The nanobody in this study covered a patchwork of short helical stretches and loops on an aminomethyltransferase folate-binding domain-containing protein from Pseudomonadota. The surface mixed exposed hydrophobic side chains with polar groups and several arginines.

Target sequence: MTQTLSERAVIALTGPEAKSFLQGLVTNDVTKVAPDHPAYAALLTPQGKILFDFLVFASDDGLFLDCRKSVREALIKRLSMYKLRAQVEISPRDDLAVVLEGAADPRHPGLPPRGIAAITGTPADEAYLARRLELGIPEGDDFGSGALFALDAGFDELHGVAFDKGCYIGQELTARMKHRGTDRKRLLLATALEGALSQNTPVTSGDMALGDIISVYGAKGFALIRLDRLAEAKEPLVAAGLAVILTKQDWLV

Starting nanobody: QVQLQESGGGLVQAGGSLRLSCAASGSNFYFIIMGWYRQAPGKEREFVATILVDGDTDYADSVKGRFTISRDNAKNTVYLQMNSLKPEDTAVYYCAVYAVDLDNPGKYTDYWGQGTQVTVSS

Folding the sequences together gives this model.
Amino acid sequence: MTQTLSERAVIALTGPEAKSFLQGLVTNDVTKVAPDHPAYAALLTPQGKILFDFLVFASDDGLFLDCRKSVREALIKRLSMYKLRAQVEISPRDDLAVVLEGAADPRHPGLPPRGIAAITGTPADEAYLARRLELGIPEGDDFGSGALFALDAGFDELHGVAFDKGCYIGQELTARMKHRGTDRKRLLLATALEGALSQNTPVTSGDMALGDIISVYGAKGFALIRLDRLAEAKEPLVAAGLAVILTKQDWLV
Amino acid sequence: QVQLQESGGGLVQAGGSLRLSCAASGSNFYFIIMGWYRQAPGKEREFVATILVDGDTDYADSVKGRFTISRDNAKNTVYLQMNSLKPEDTAVYYCAVYAVDLDNPGKYTDYWGQGTQVTVSS
Repeated sequence: MTQTLSERAVIALTGPEAKSFLQGLVTNDVTKVAPDHPAYAALLTPQGKILFDFLVFASDDGLFLDCRKSVREALIKRLSMYKLRAQVEISPRDDLAVVLEGAADPRHPGLPPRGIAAITGTPADEAYLARRLELGIPEGDDFGSGALFALDAGFDELHGVAFDKGCYIGQELTARMKHRGTDRKRLLLATALEGALSQNTPVTSGDMALGDIISVYGAKGFALIRLDRLAEAKEPLVAAGLAVILTKQDWLV
Repeated sequence: QVQLQESGGGLVQAGGSLRLSCAASGSNFYFIIMGWYRQAPGKEREFVATILVDGDTDYADSVKGRFTISRDNAKNTVYLQMNSLKPEDTAVYYCAVYAVDLDNPGKYTDYWGQGTQVTVSS
């Protein structure tokens, strides 16, 4: 049975200007998207913070976006606000599922293959989450909403930003952060030794705050951490009274 | 081609107010995002405020509660009402827009104004 991600949803962008429309809005180069070559991208605030992330697939007459189901309606609304006279139709595709077969996932070779198909399939959302957490790969809620800069979240290392494309929303700050090389915060994997993490709680070493837990999955989660403070930490790391381990993922530079 | 003209800058005492305006002109353009940025001497240009075509706004933390951005879509004009001004607000204020050419719907371009000086004396 083909495995599906039931918490993902599909948006179709159809029409002769679908690629050029999306190209001016998102972090990655969607002109290079092809049947075996999907792209990872985000729509940012004008200030460079992540609003929506998604995978972009080629379709026969445009593009498909593979996005989190819970935000599909909001993403469609935001894209529709930008389209005006563009020759593109933006529509939800409830007849399509995100499947764990097809092309290599552009974010990391350890993730399962990814595609879009008109099938029911067997939900594999728990296994997919477990694999993401094993690799420490954030997505969706792990970025908050308008909370994290793309480069702090690892979008460069996840292959979600093109630095050699034309304009897009939030580009100026994103390009400046890359050029300066001053990424002092990173979104790291956090693991509680006992118990469950709590969202929006500080991570501390003694009296020094290192950052905050952003998202939680029981004992695991993602935390936005100041790396300079982590390097200076001399006490055990704690979040809401729980001992925690922070892991800098092996795919982070 | 889009032209941006800022106005409303000047010298003001701390605690005072100014209202900046920026009119965007150009046939067949749709201004998706309009905003204000500023650059103080010796500092990088920084974000102040943006407003989307639907009225959705965002502000830098340093100006929240003191500055209000608004736009008039019929006139393609963006405004920045600056209240409770501080010497730290002294900068050249730039109008910026993200626009699509309606004759080339896939072509999005940033345009920047020449800037208007705001000086807040203590």

All structures were computed, and each verdict on binding is a prediction drawn from a modeled interface rather than a measurement. Numbering runs sequentially along each chain and follows no antibody scheme. Each variant was made from the working design, the best found up to that point, and compared with it.

The first variant combined D56N in CDR2 with L102M and Y108R in CDR3. The binder's Asp56 had formed a salt bridge with the target's Arg78, Leu102 had grazed Leu84 and Arg85, and Tyr108 had rested on Gly24 and Leu25. Predicted affinity fell sharply, and no reliable binding pose emerged. Losing the ion pair or placing a charge against a nonpolar patch could each have contributed.

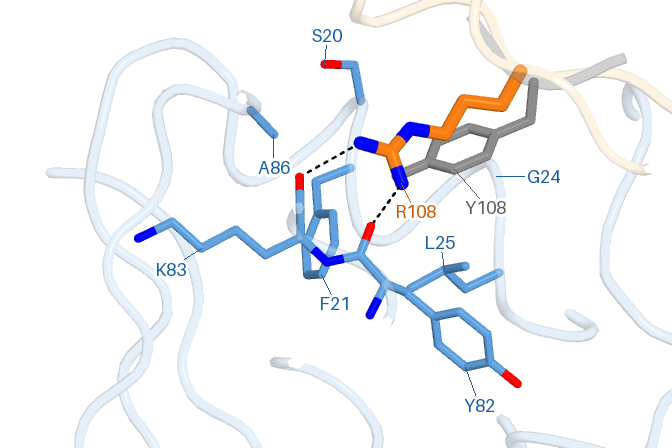
Y108R near the target's Gly24, Leu25 and Tyr82, with the old side chain gray, the new one orange and target residues blue. These views use one predicted model apiece and draw its polar contacts as dashes; the description keeps to bonds found in a majority of the models.

G106T added a side chain in CDR3, where glycine had only brushed the target's Ser20 and Phe21. With this mutation, the modeled interaction was reinforced. Threonine packed against Glu17, Ser20 and Phe21 and hydrogen-bonded to Ser20, suggesting that a small side chain with both a methyl and a hydroxyl suited this partly polar site. The variant became the working design.

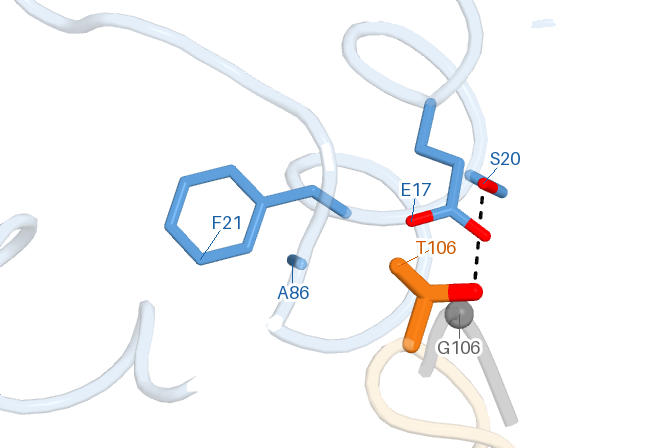
G106T beside the target's Glu17, Ser20 and Phe21.

N28K and Y30I in CDR1 were tested with Y98I in CDR3. Asn28 had lain at the edge of the target's Arg85 and Tyr30 against Leu84, while Tyr98 had hydrogen-bonded to the Gly24 backbone and packed on Cys167, Tyr168 and Ile169. The combination greatly impaired predicted binding. Lys28 found no stable partner, Ile30 still reached Leu84, and Ile98 met Pro46 and Ile169 without the hydrogen bond. No one mutation could be held responsible.

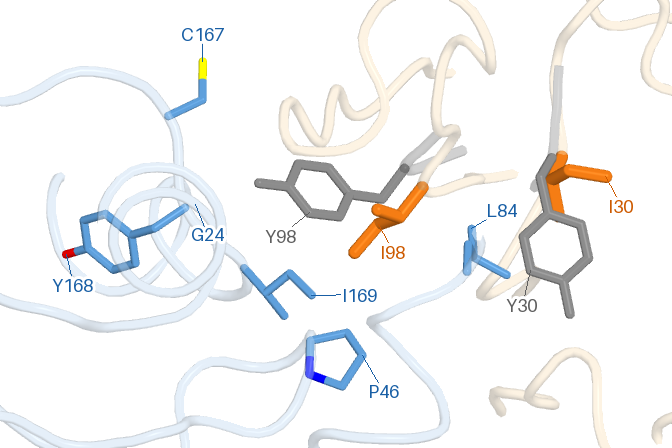
Y98I and Y30I with the target's Gly24, Pro46, Leu84 and Ile169.

Another variant brought together I32P, L52E and L102M, one in each CDR. Ile32 had contacted the target's Tyr82, Leu52 its Met81, and Leu102 its Arg85. Compared with the working design, it was predicted to have much lower affinity, and the complex could not be modeled with confidence. Proline may have distorted CDR1, and a carboxylate is generally a poor neighbor for methionine.

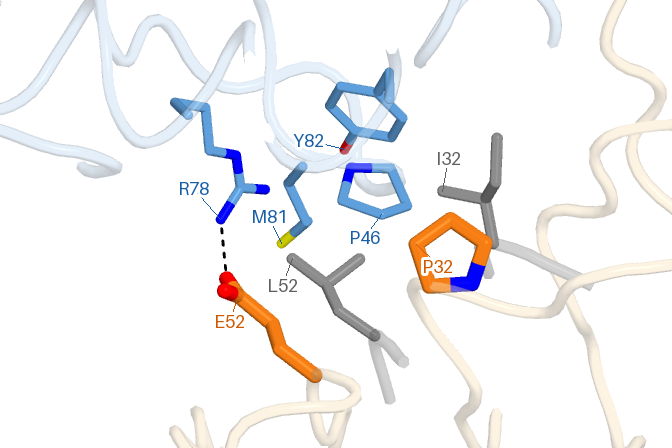
L52E and I32P near the target's Met81 and Tyr82.

D58Q in CDR2 accompanied T106N and Y108L. Asp58 had made only glancing contact with the target's Thr45 and Gln47. Thr106 had occupied the site by Ser20, and Tyr108, besides covering Gly24 and Leu25, had hydrogen-bonded to the Tyr82 backbone. Computed affinity dropped steeply, leaving no dependable pose. Reshaping two nearby CDR3 contacts at once was a plausible cause.

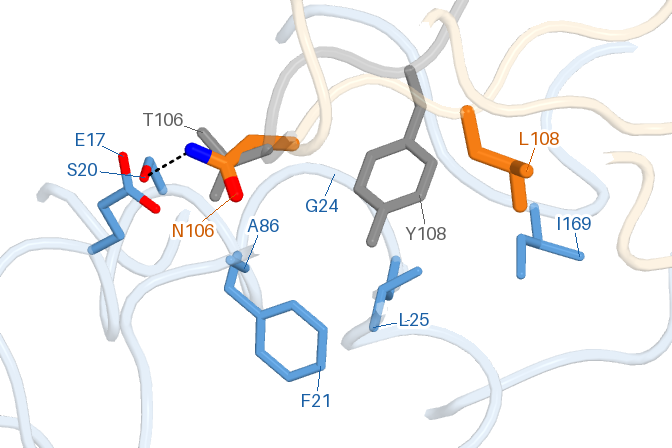
T106N and Y108L near the target's Ser20, Phe21, Gly24 and Leu25.

Y30D alone replaced the CDR1 ring that had leaned on the target's Leu84. The change undermined the predicted interaction. Aspartate still touched Leu84, and the binder's Asp58 gained a hydrogen bond to Gln47, but the new carboxylate had no salt bridge. It had probably given up hydrophobic surface without an electrostatic return.

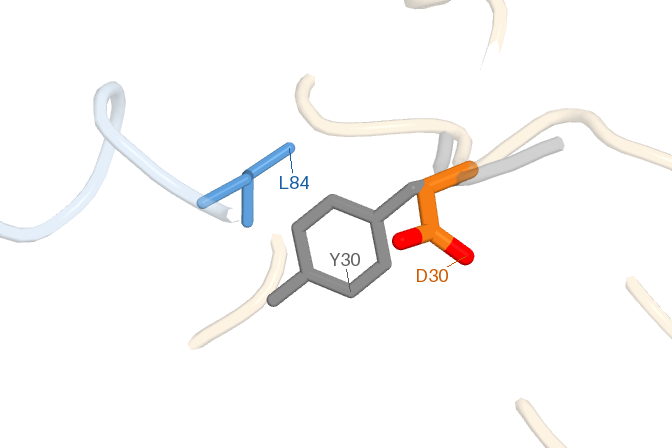
Y30D against the target's Leu84.

D58E lengthened the acid that had skirted the target's Thr45 and Gln47, while T106S removed the methyl from the residue lying against Glu17, Ser20 and Phe21. Together they severely impaired modeled binding. Glu58 only grazed Gln47. Ser106 kept its packing and hydrogen bond with Ser20 but lost Glu17 and Phe21, which hinted that the methyl mattered, although the serine was not tested alone.

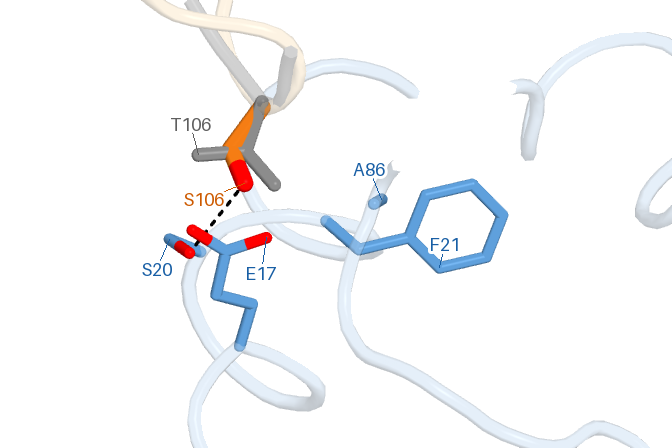
T106S beside the target's Glu17, Ser20 and Phe21.

Y30F and L52F placed phenylalanines where tyrosine had met the target's Leu84 and leucine its Met81. The pair was predicted to reduce affinity greatly. Both contacts survived, and Phe52 also reached Arg78, but the binder's Ile33 left Ile169 and its framework Arg45 lost a salt bridge to Glu172. Extra bulk in CDR2 may have shifted the whole nanobody.

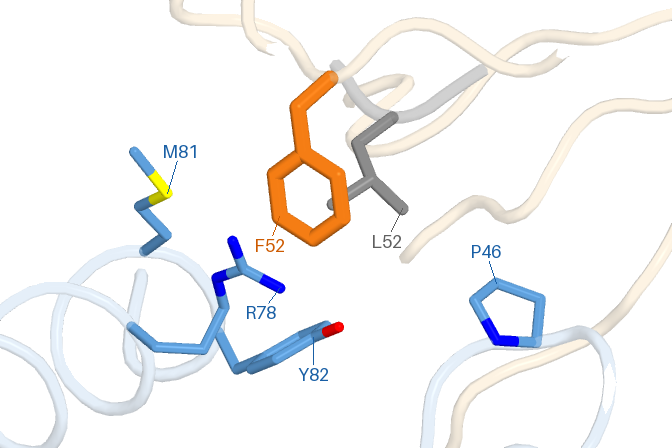
L52F near the target's Arg78 and Met81.

V53L and L102R altered a CDR2 valine that had packed on the target's Met81 and a CDR3 leucine that had packed on Arg85. Predicted affinity rose greatly. The longer Leu53 reached Leu84, a natural hydrophobic partner, and the binder's Tyr30 now touched Arg85 as well, while Tyr108 lost its hydrogen bond. Arg102 lay close to the like-charged Arg85, so its contacts did not explain the gain. Both mutations entered the working design, their separate shares unknown.

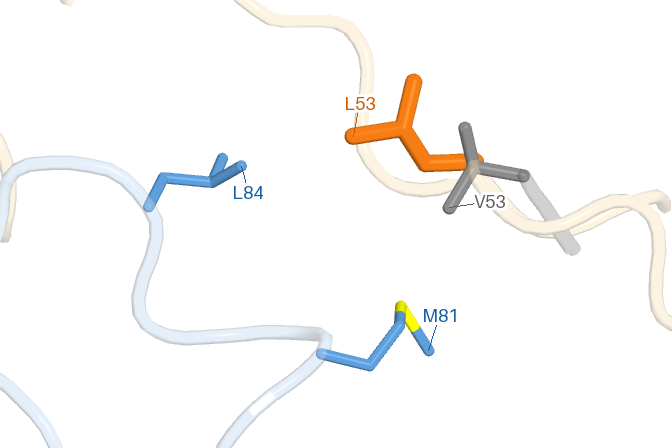
V53L with the target's Met81 and Leu84.

Y30D was then made in this background, where Tyr30 had packed on both Leu84 and Arg85 of the target. The modeled interaction was essentially undisturbed. Aspartate kept the Leu84 contact and this time formed a salt bridge with Arg85, which apparently made up for the missing ring. The cost of the mutation thus depended on its surroundings. The working design retained tyrosine.

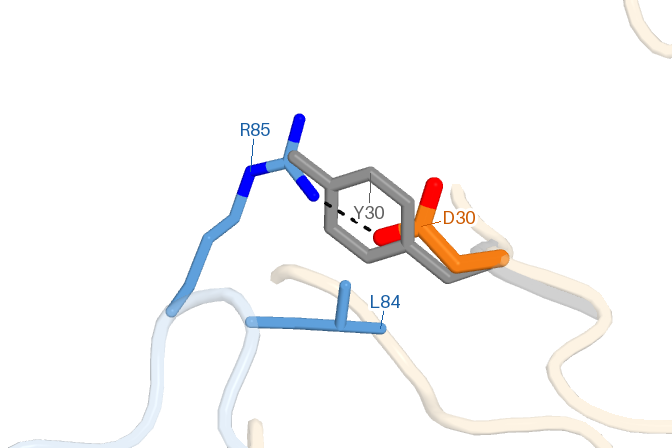
Y30D with the target's Leu84 and Arg85.

Y30D was also combined with D58E and D101S. Tyr30 had covered the target's Leu84 and Arg85, Asp58 had scarcely reached Thr45 and Gln47, and Asp101 in CDR3 had had no steady partner. This set improved predicted binding. Asp30 again paired with Arg85, while Glu58 packed on Thr45 and Gln47 and hydrogen-bonded to Thr45 and the Gln47 backbone. Ser101 made no lasting contact. The reach of glutamate was a likely contributor, though it had made no such bonds alongside T106S and an indirect effect of Ser101 remained possible. All three mutations were carried forward.

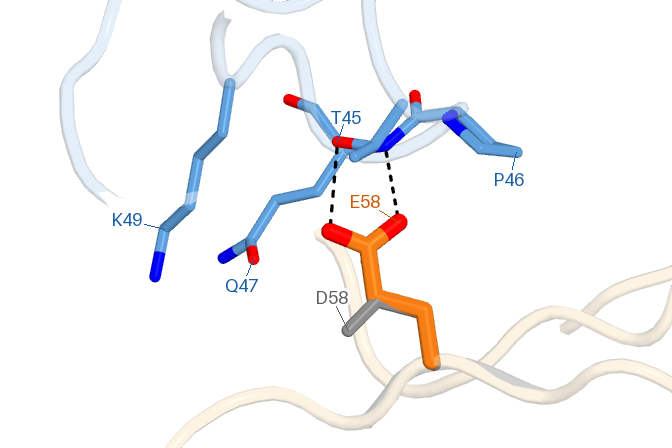
D58E near the target's Thr45 and Gln47.

Y108I exchanged the tyrosine that had lain over the target's Gly24 and Leu25 and was once more bonded to the Tyr82 backbone. It was predicted to cause a large loss of affinity. Isoleucine merely brushed Gly24, Leu25, Cys167 and Ile169, and the binder's Glu58 lost its hydrogen bonds. Glycine leaves backbone exposed, which a flat ring probably covered better than a branched chain could. This reading also fitted the earlier variants containing arginine or leucine here.

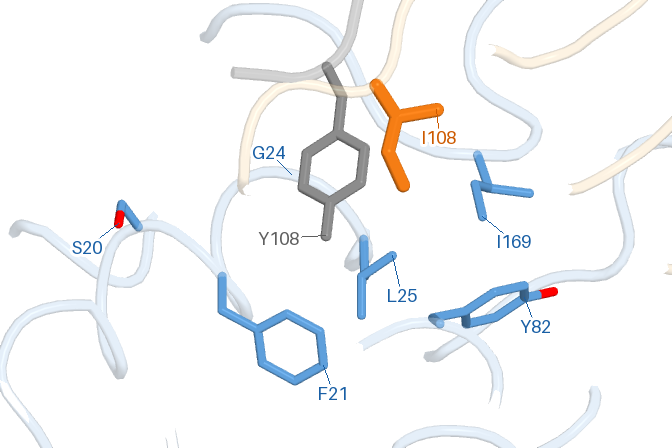
Y108I near the target's Gly24, Leu25, Tyr82 and Ile169.

D30K reversed the charge of the residue that had touched the target's Leu84 and paired with Arg85. Computed affinity decreased sharply. Lysine kept the Leu84 contact but could not form the salt bridge. Since uncharged tyrosine had served about as well as aspartate, the size of the loss suggested an added penalty for positive charge at this position near Arg85.

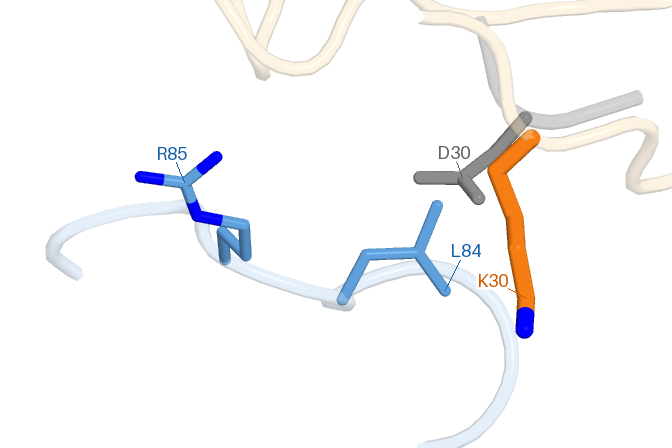
D30K with the target's Leu84 and Arg85.

D30T and T106Y replaced the acid paired with the target's Arg85 and the threonine nestled among Glu17, Ser20, Phe21 and Ala86. The predicted interaction was badly undermined, with no trustworthy pose. Threonine at position 30 offered neither a charge nor a ring, and tyrosine may have been too large for position 106.

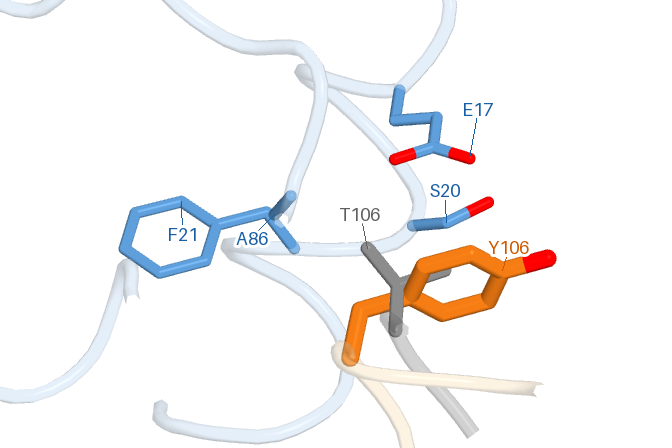
T106Y near the target's Glu17, Ser20, Phe21 and Ala86.

Y98I was paired with V100W in CDR3. Tyr98 had packed on the target's Cys167, Tyr168 and Ile169 and hydrogen-bonded to the backbones of Gly24, Cys167 and Tyr168, whereas Val100 had just grazed Leu84. Modeled binding hardly moved. Ile98 had no steady contact, but Trp100 settled against Tyr82 and Ile169, so one aromatic residue may have stood in for the other. The working design was left unchanged.

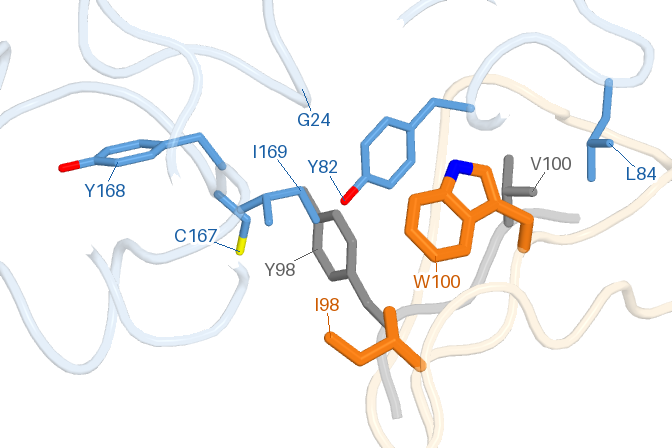
Y98I and V100W with the target's Gly24, Tyr82, Cys167, Tyr168 and Ile169.

The best design overall carried Y30D, V53L, D58E, D101S, L102R and G106T. It had a confidently modeled interface and was predicted to bind far better than the starting nanobody.

Final nanobody: QVQLQESGGGLVQAGGSLRLSCAASGSNFDFIIMGWYRQAPGKEREFVATILLDGDTEYADSVKGRFTISRDNAKNTVYLQMNSLKPEDTAVYYCAVYAVSRDNPTKYTDYWGQGTQVTVSS

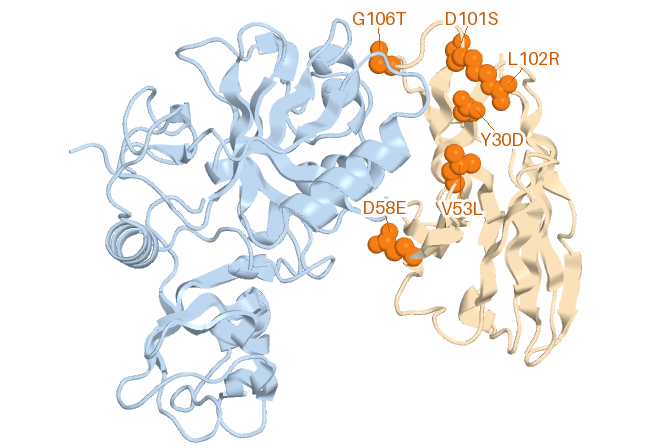
The final complex, with the target pale blue, the binder pale orange and side chains that differ from the start shown as orange spheres.

For this target, the predictions favored a tyrosine at binder position 108 over Gly24 and Leu25, and a threonine at 106 against Ser20 and Phe21. They favored an aromatic residue near the target's Ile169, supplied by Tyr98 or possibly Trp100. Aliphatic side chains at binder positions 32, 33, 52 and 53 covered the hydrophobic surface of Pro46, Met81, Tyr82, Leu84 and Ile169, although none was tested alone.

Around these contacts, the best model placed the binder's Asp56 against Arg78, Glu58 against Thr45 and Gln47, and the framework residues Glu44 and Arg45 against Arg180 and Glu172. Position 30 accepted tyrosine, or aspartate when it could reach the target's Arg85. The clearest things to avoid were lysine at 30 and loss of the ring at 108. On the weaker evidence of combined mutations, the predictions also disfavored proline at 32, charge or aromatic bulk at 52, and replacing the threonine at 106.